Tuning a nanobody against a DUF721 domain-containing protein

The target is a DUF721 domain-containing protein from Thermotogales: MLTLKNAIKELSRTNSFFQKVYFLSILSEKSQEIFGQIIAKHIKFIEYKEGTLSIECDDCIWASEIRKMSRQIKKRIYNIVQIKVDKIIVSC

The starting binder is a nanobody (VHH): QVQLVESGGGLVQAGGSLRLSCAASGFTFSSYTMAWYRQAPGKEREWVAAIFSGSSATKYADSVKGRFTISRDNAKNTVYLQMNSLKPEDTAVYYCYVFVDRDYWGQGTQVTVSA

In silico complex, binder last:
């Protein structure tokens, strides 16, 4: 039963707040495909606004790895979940 | 394309040591974080250790800290796992892992630790 997720998905088509909520939920669901099994366990998606994706990472060494691969990660996000990300900000 | 080939597994008595090797090819080895996972019979595959590309910093699962050491030789495209003070609980198939464009796994090498 996906009624809440489906409702958020439908609202996201016309409402930017629900679009953000939906995008963050999909990114979290697909995080292993985007980042691999190790890095995915160290991150949380915090915000998506105007093409900028904000990620919290619990380890600054893993945060550095994410920053080094940001172009590759943006491309993978687009290919896997069809979300365009212009900039990735990683806090640790 | 991407290939990971583990070696060095075997049978060892508790308290003993083994050194695993993983030969890597098909990607720019020095640019990627490498890791070891293991899978005991009837259990899910679990992360053991990682060695980062940049600083060569290392991270370990709590169950192996102080006993296992991950290292890499970028000239040989090889990552190692030195396993000391082995316990029967370390018995598992050990897998080399890298995430390049997706997850890549080696075929694994068996480590068996007898009491």
């Amino acid at each position: 039963m996906l009624t809440l997720k489906n409702a958020i998905k439908e609202l996201s088509r016309t409402n930017s707040f629900f679009q953000k909520v939906y995008f963050l939920s999909i990114l979290s669901e697909k995080s292993q495909e985007i980042f691999g099994q190790i890095i995915a366990k160290h991150i949380k998606f915090i915000e998506y606004k105007e093409g900028t994706l904000s990620i919290e990472c619990d380890d600054c060494i893993w945060a550095s790895e994410i920053r080094k691969m940001s172009r590759q990660i943006k491309k993978r996000i687009y290919n896997i979940v069809q979300i365009k990300v212009d900039k990735i900000i990683v806090s640790c | 394309q991407v290939q990971l080939v583990e070696s060095g597994g075997g049978l060892v008595q508790a308290g003993g040591s083994l050194r695993l090797s993983c030969a890597a090819s098909g990607f720019t080895f020095s640019s990627y974080t490498m890791a070891w996972y293991r899978q005991a019979p009837g259990k899910e595959r679990e992360w053991v250790a990682a060695i980062f590309s940049g600083s060569s910093a290392t991270k370990y699962a709590d169950s192996v800290k102080g006993r296992f050491t991950i290292s890499r030789d970028n000239a040989k495209n090889t990552v190692y796992l030195q396993m000391n003070s082995l316990k029967p609980e370390d018995t598992a198939v050990y897998y080399c892992y890298v995430f390049v464009d997706r997850d890549y796994w080696g075929q694994g090498t068996q480590v068996t630790v007898s009491a």

The site is mostly helical. One part runs from target Q32 to I38, including a short loop at G36 and Q37, with R76 nearby. The other includes the target's hydrophobic I61, W62 and M69 among the charged D59, E65 and K68. Numbering is sequential along each chain and follows no antibody scheme.

All structures and binding outcomes here are computed predictions, and none comes from an experiment. Each candidate is built on the template, the best design so far, and judged against it.

Q: How does D103L rate as a modification to predicted binding?

A: Very harmful, most likely. Binder D103, in CDR3, rests against target Q37, and with leucine the model cannot place the nanobody confidently. Leucine has no polar groups to offer a glutamine amide, which may explain the loss. The starting design remains the template.

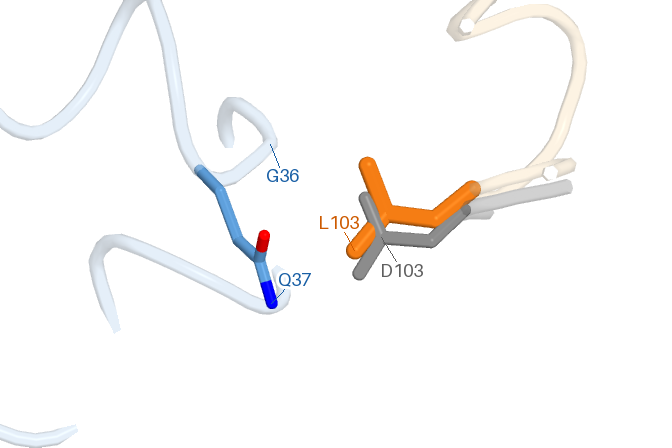
D103L beside target G36 and Q37, with the old side chain gray, the new one orange and target residues blue. Throughout, dashed lines are the polar contacts of just the one model drawn; some don't hold up in repeat predictions, and the text doesn't count them.

Q: Would F52W+S53R be expected to mature affinity?

A: No, predicted affinity erodes sharply. In the binder's CDR2, F52 lies against target I61, W62 and E65, while S53 hydrogen bonds to E65. The candidate has no reliable bound structure. Both replacements add bulk, so crowding is plausible, but the pair does not show which is responsible.

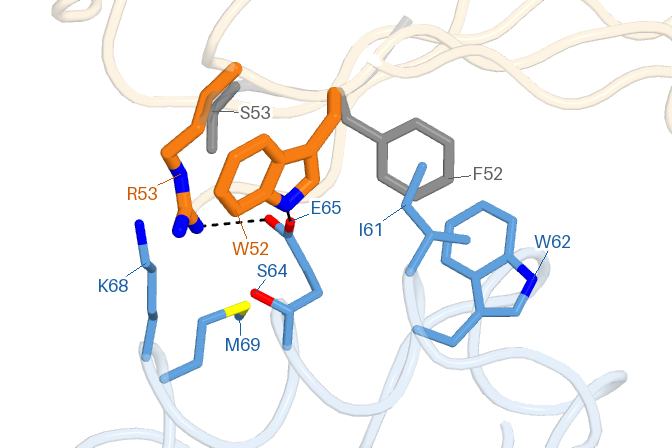
F52W+S53R with target I61, W62, S64, E65, K68 and M69.

Q: How does T33P+S55T compare with the template?

A: It probably outperforms it. Binder T33, in CDR1, touches target W62 and hydrogen bonds to E65. Proline gives up that bond but stays against W62, and binder S53 gains a backbone hydrogen bond to E65. Position 55, in CDR2, makes no lasting contact with either side chain. Proline may stiffen its loop usefully, though neither mutation can be credited alone. Both enter the template.

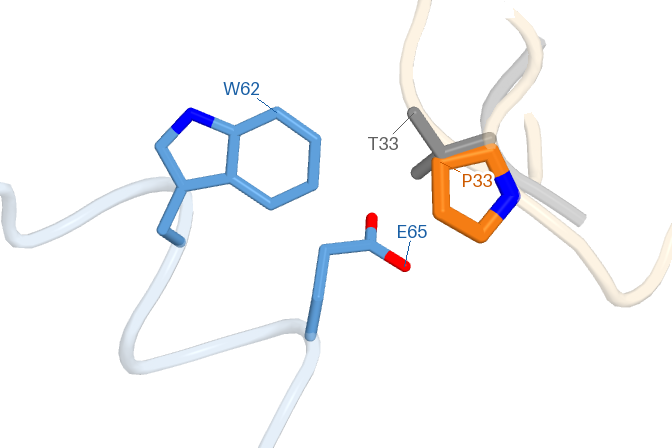
T33P with target W62 and E65.

Q: How does T58A rate for modelled binding?

A: Beneficial, most likely. Binder position 58, in CDR2, has no consistent contact with the target before or after, so the contacts do not explain the gain. T58A is carried forward.

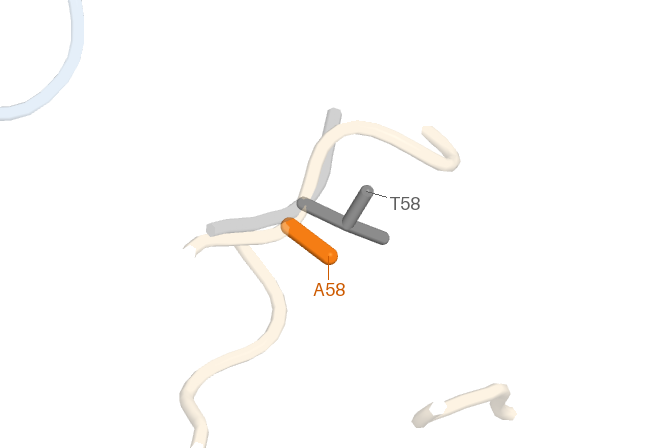
T58A, with no target residue close enough to draw.

Q: Would F99I count as affinity-maturing in the prediction?

A: No, it erodes predicted affinity severely. Binder F99, in CDR3, nestles against target E33, I34, F35, G36 and R76. With isoleucine, no dependable complex emerges. Isoleucine is hydrophobic but branched, which suggests that this spot depends on the shape of a flat ring.

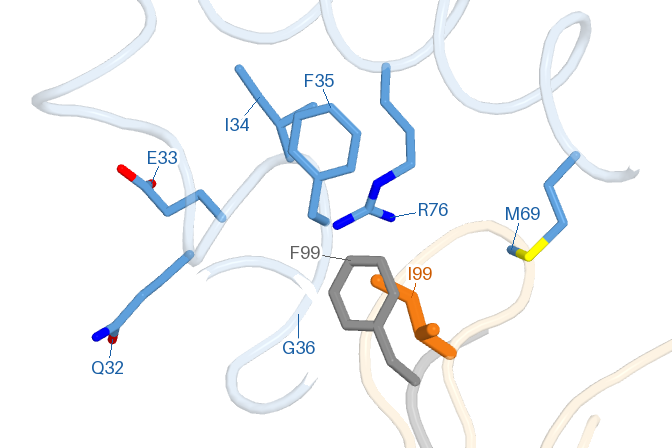
F99I with target Q32, E33, I34, F35, G36, M69 and R76.

Q: How does F52W alone perform against the template?

A: It probably underperforms by a wide margin. Binder F52 sits against target I61, W62 and E65, and tryptophan leaves the binding position uncertain. This mutation is damaging even without S53R, perhaps because the larger ring system cannot fit against the helix.

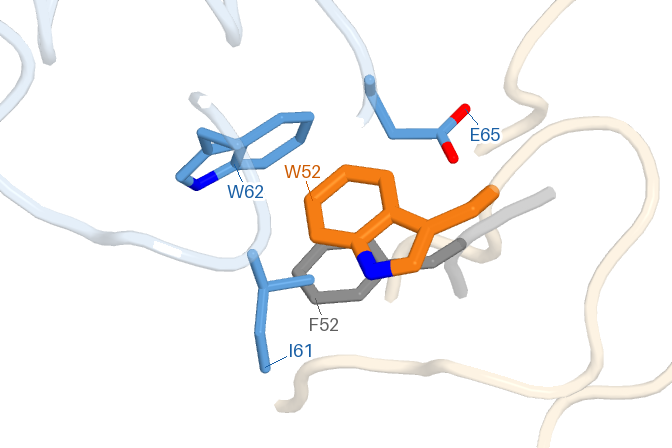
F52W with target I61, W62 and E65.

Q: What rating does F99Q earn for computed binding?

A: Very harmful, most likely. The binder gives up the ring lying along target E33 to G36 and against R76, and the model finds no convincing arrangement. Glutamine can hydrogen bond, but its flexible chain is apparently a poor substitute for a broad, rigid surface.

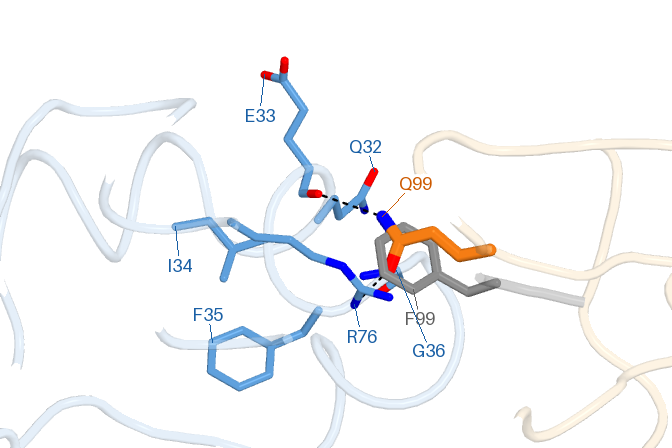
F99Q with target Q32, E33, I34, F35, G36 and R76.

Q: Would K59P be predicted to mature affinity?

A: No, modelled affinity falls steeply. Binder K59, at the end of CDR2, forms a salt bridge with target D59, and the candidate no longer docks with confidence. Proline removes the positive charge and also constrains the backbone, and either effect could account for the result.

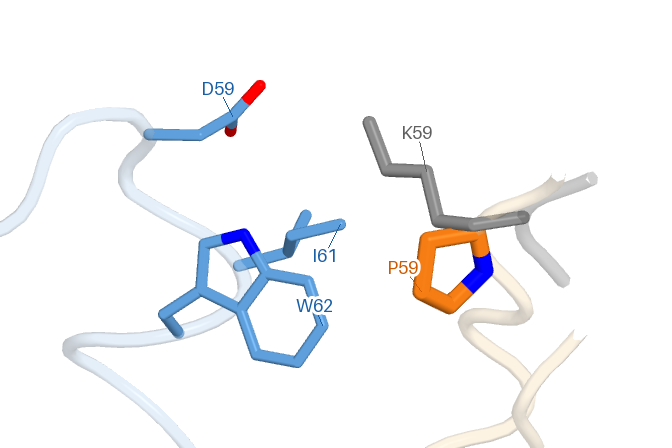
K59P with target D59, I61 and W62.

Q: How does Y97F+F99T measure up to the template?

A: It probably falls far short. In CDR3, binder Y97 hydrogen bonds to the backbone of target Q37 and leans on I38, while binder F99 covers target E33 to G36 and R76. No trustworthy complex remains. The candidate loses the hydroxyl at 97 and the ring at 99 together, so their costs cannot be separated.

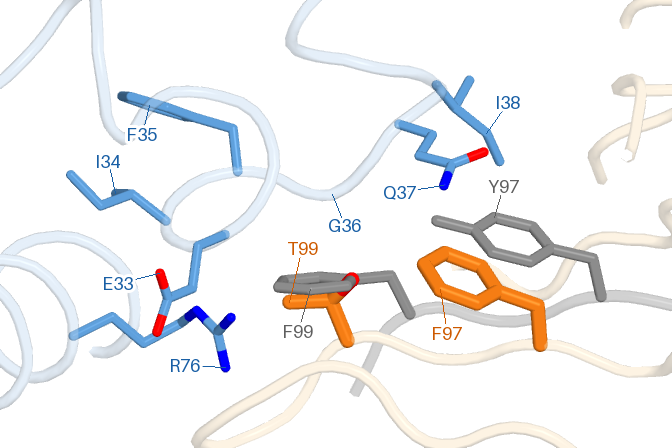
Y97F+F99T with target E33, I34, F35, G36, Q37, I38 and R76.

Q: How does A35L rate as a change to predicted binding?

A: Harmful, most likely. Binder A35, in CDR1, only grazes target I38, whereas leucine presses against I38 and W62. However, binder A50 loses contact with target W62, and binder Y97 and D103 lose their hydrogen bonds to target Q37. The larger side chain seems to gain its own contacts by pushing its neighbours out of position.

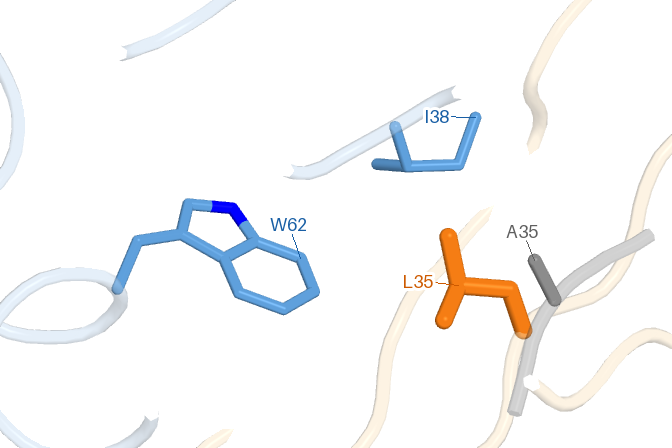
A35L with target I38 and W62.

Q: Would Y97S be considered affinity-maturing by the model?

A: No, predicted affinity drops heavily, and the bound arrangement becomes uncertain. Binder Y97 reaches the backbone of target Q37 while its ring lies on I38. Serine keeps a hydroxyl, but is probably too short to make that hydrogen bond or cover the isoleucine.

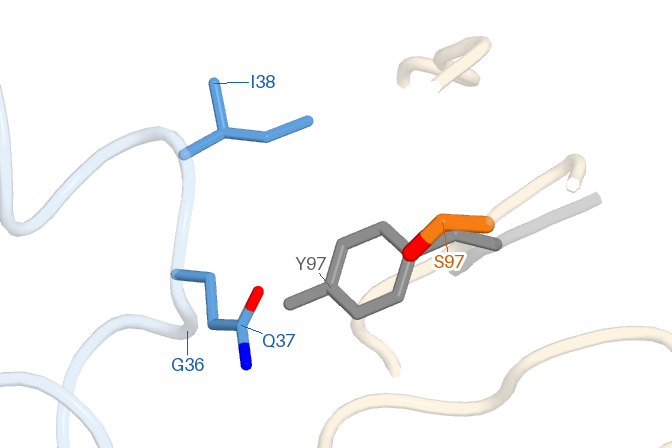
Y97S with target G36, Q37 and I38.

Q: How does Y32D fare relative to the template?

A: It probably does much worse. Binder Y32, in CDR1, rests on target M69 and hydrogen bonds to Q72. With aspartate, the model cannot settle on a complex. A short, charged side chain is likely a poor partner for methionine and may not reach the glutamine.

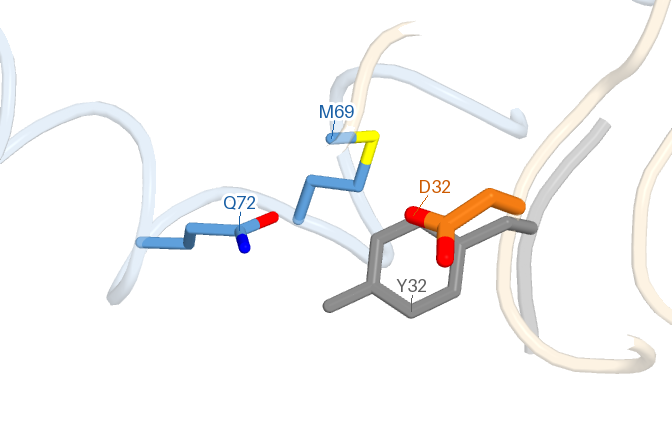
Y32D with target M69 and Q72.

Q: How should F52Y+S53I be rated for modelled binding?

A: Very harmful, most likely. Binder F52 contacts target I61, W62 and E65. Binder S53 hydrogen bonds to target E65 and K68, with its backbone also engaging E65. The candidate yields no credible placement. Tyrosine enlarges the ring, and isoleucine swaps a hydroxyl for hydrophobic bulk beside charged residues, so either could be at fault.

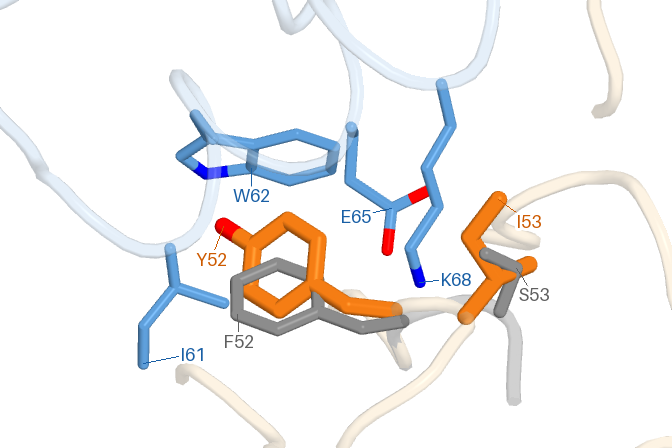
F52Y+S53I laid onto the earlier design's pose, with target I61, W62, E65 and K68.

Q: Would F52A be expected to mature affinity?

A: Yes, predicted affinity improves. Alanine only brushes target I61, W62 and E65, where phenylalanine lay against them. In exchange, binder A35 and A50 settle onto target I38 and binder A57 onto I61, although binder Y37 leaves I38. Removing the ring seems to let the surrounding surface sit closer, so a residue with many contacts can still be in the way. F52A joins the template.

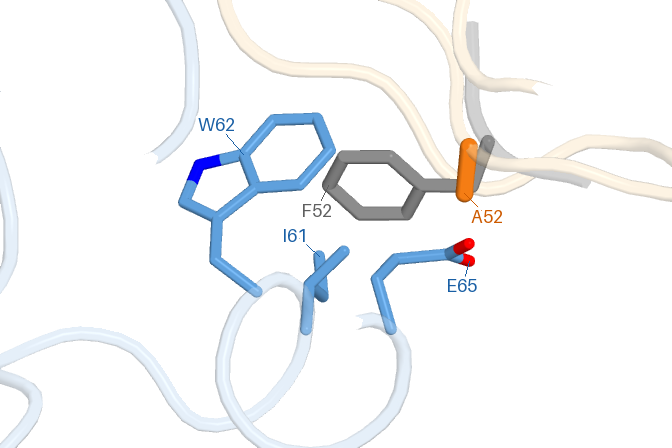
F52A with target I61, W62 and E65.

Q: How does A52P compare with the template?

A: It probably about matches it. Proline touches target I61 and W62 more fully than the lightly placed alanine, and binder S56 takes over from A57 against I61. A compact side chain appears acceptable here, but with no clear gain the template keeps A52.

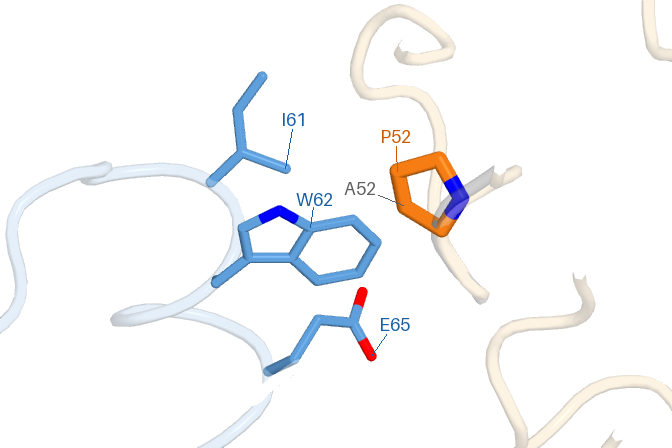
A52P with target I61, W62 and E65.

Q: What rating does F99H get for predicted binding?

A: Neutral, most likely. Binder F99 contacts target I34, F35, G36 and R76. Histidine keeps F35 and G36, loses I34 and R76, and meets E33, hydrogen bonding to its backbone. Elsewhere, binder Y32 gains a hydrogen bond to target Q72 and binder A52 meets E65, while binder P33 loses W62 and E65. Since isoleucine and glutamine do poorly, a flat aromatic ring looks like the shared requirement. The template keeps F99.

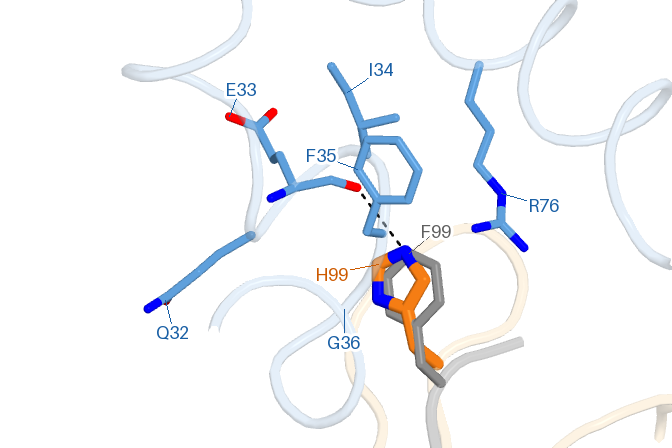
F99H with target Q32, E33, I34, F35, G36 and R76.

Q: Would A52L count as affinity-maturing in the model?

A: No, it erodes predicted affinity sharply. Leucine restores firm contact with target I61, W62 and E65, which alanine only skims. Yet binder A50 comes off target I38, binder A57 comes off I61, and binder S53 loses its hydrogen bond to K68. Bulk at 52 again appears to prop the surfaces apart.

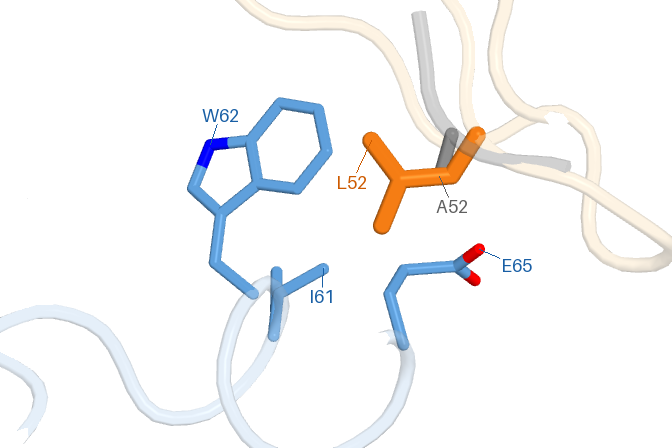
A52L with target I61, W62 and E65.

Q: How does M34Y+V100N perform against the template?

A: It probably underperforms badly. In CDR1, binder M34 has slight contact with target I38, and tyrosine has none that lasts. In CDR3, asparagine preserves the backbone hydrogen bond from binder V100 to target R76. Binder W47, A52 and F99 gain contact with target I38, E65 and M69 respectively, but binder P33 leaves E65, and binder A35 and A50 leave I38. That shift may be costly, though it cannot be pinned on either mutation.

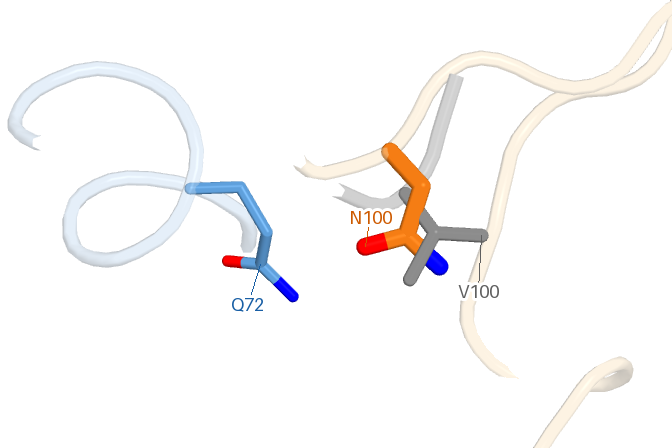
V100N with target Q72, the old binder laid onto the new pose.

Q: How does S53K rate as a modification to computed binding?

A: Very harmful, most likely. Binder S53 hydrogen bonds to both E65 and K68 of the target, and lysine leaves no reliable complex. Although lysine could pair with E65, it may be too long for the space and repelled by K68. Crowding would also fit the arginine and isoleucine candidates, though those carry mutations at 52 as well.

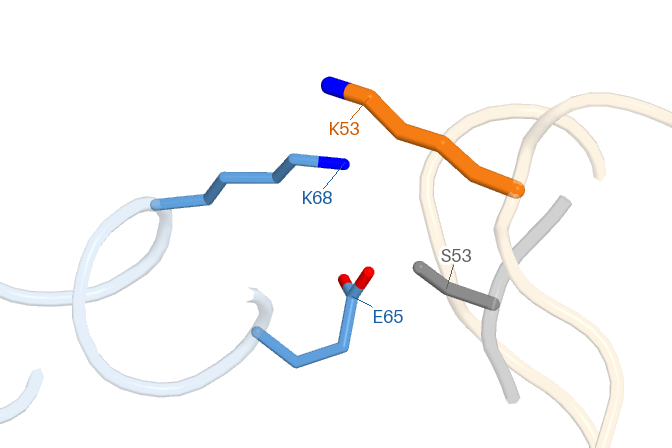
S53K with target E65 and K68.

The best design overall carries T33P+F52A+S55T+T58A. It is predicted to bind far better than the starting nanobody, with a confidently modelled interface.

Its sequence is: QVQLVESGGGLVQAGGSLRLSCAASGFTFSSYPMAWYRQAPGKEREWVAAIASGTSAAKYADSVKGRFTISRDNAKNTVYLQMNSLKPEDTAVYYCYVFVDRDYWGQGTQVTVSA

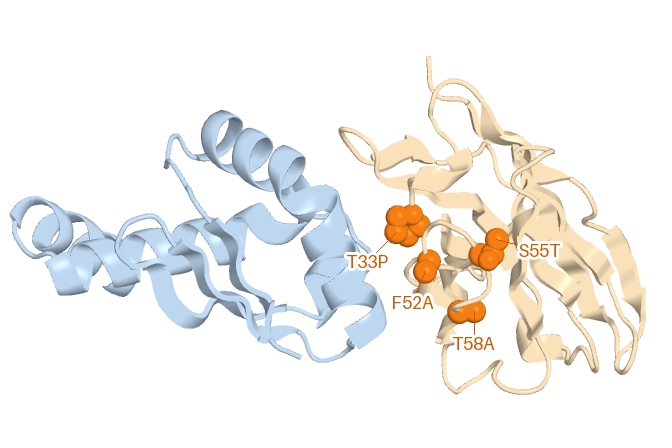
The whole final complex, with the target pale blue, the binder pale orange and side chains that differ from the start shown as orange spheres.

Against this target, the predictions favor small binder side chains facing the hydrophobic patch of target I38, I61 and W62. That means alanine at binder 35 and alanine or proline at 52, with binder A50 and A57 lying close to the surface. Binder P33 also sits here, although its benefit is seen only together with S55T. The predicted gain from A58 has no explanation in the contacts.

Around that patch, the predictions favor aromatic rings: binder Y32 on target M69, binder Y97 on target Q37 and I38, and phenylalanine or histidine at binder 99 against target F35 and G36. They also favor keeping the polar partners, with binder S53 at target E65 and K68, binder K59 at target D59, and binder D103 at target Q37. In the final model, the backbone of binder V100 also holds target R76, and binder W105 rests on target Q37.

The changes to avoid, on these predictions, are added bulk at binder 35, 52 or 53, loss of the ring at 32, 97 or 99, proline at 59 and leucine at 103. A new contact at the mutated residue appears worthwhile only if its neighbours can keep theirs.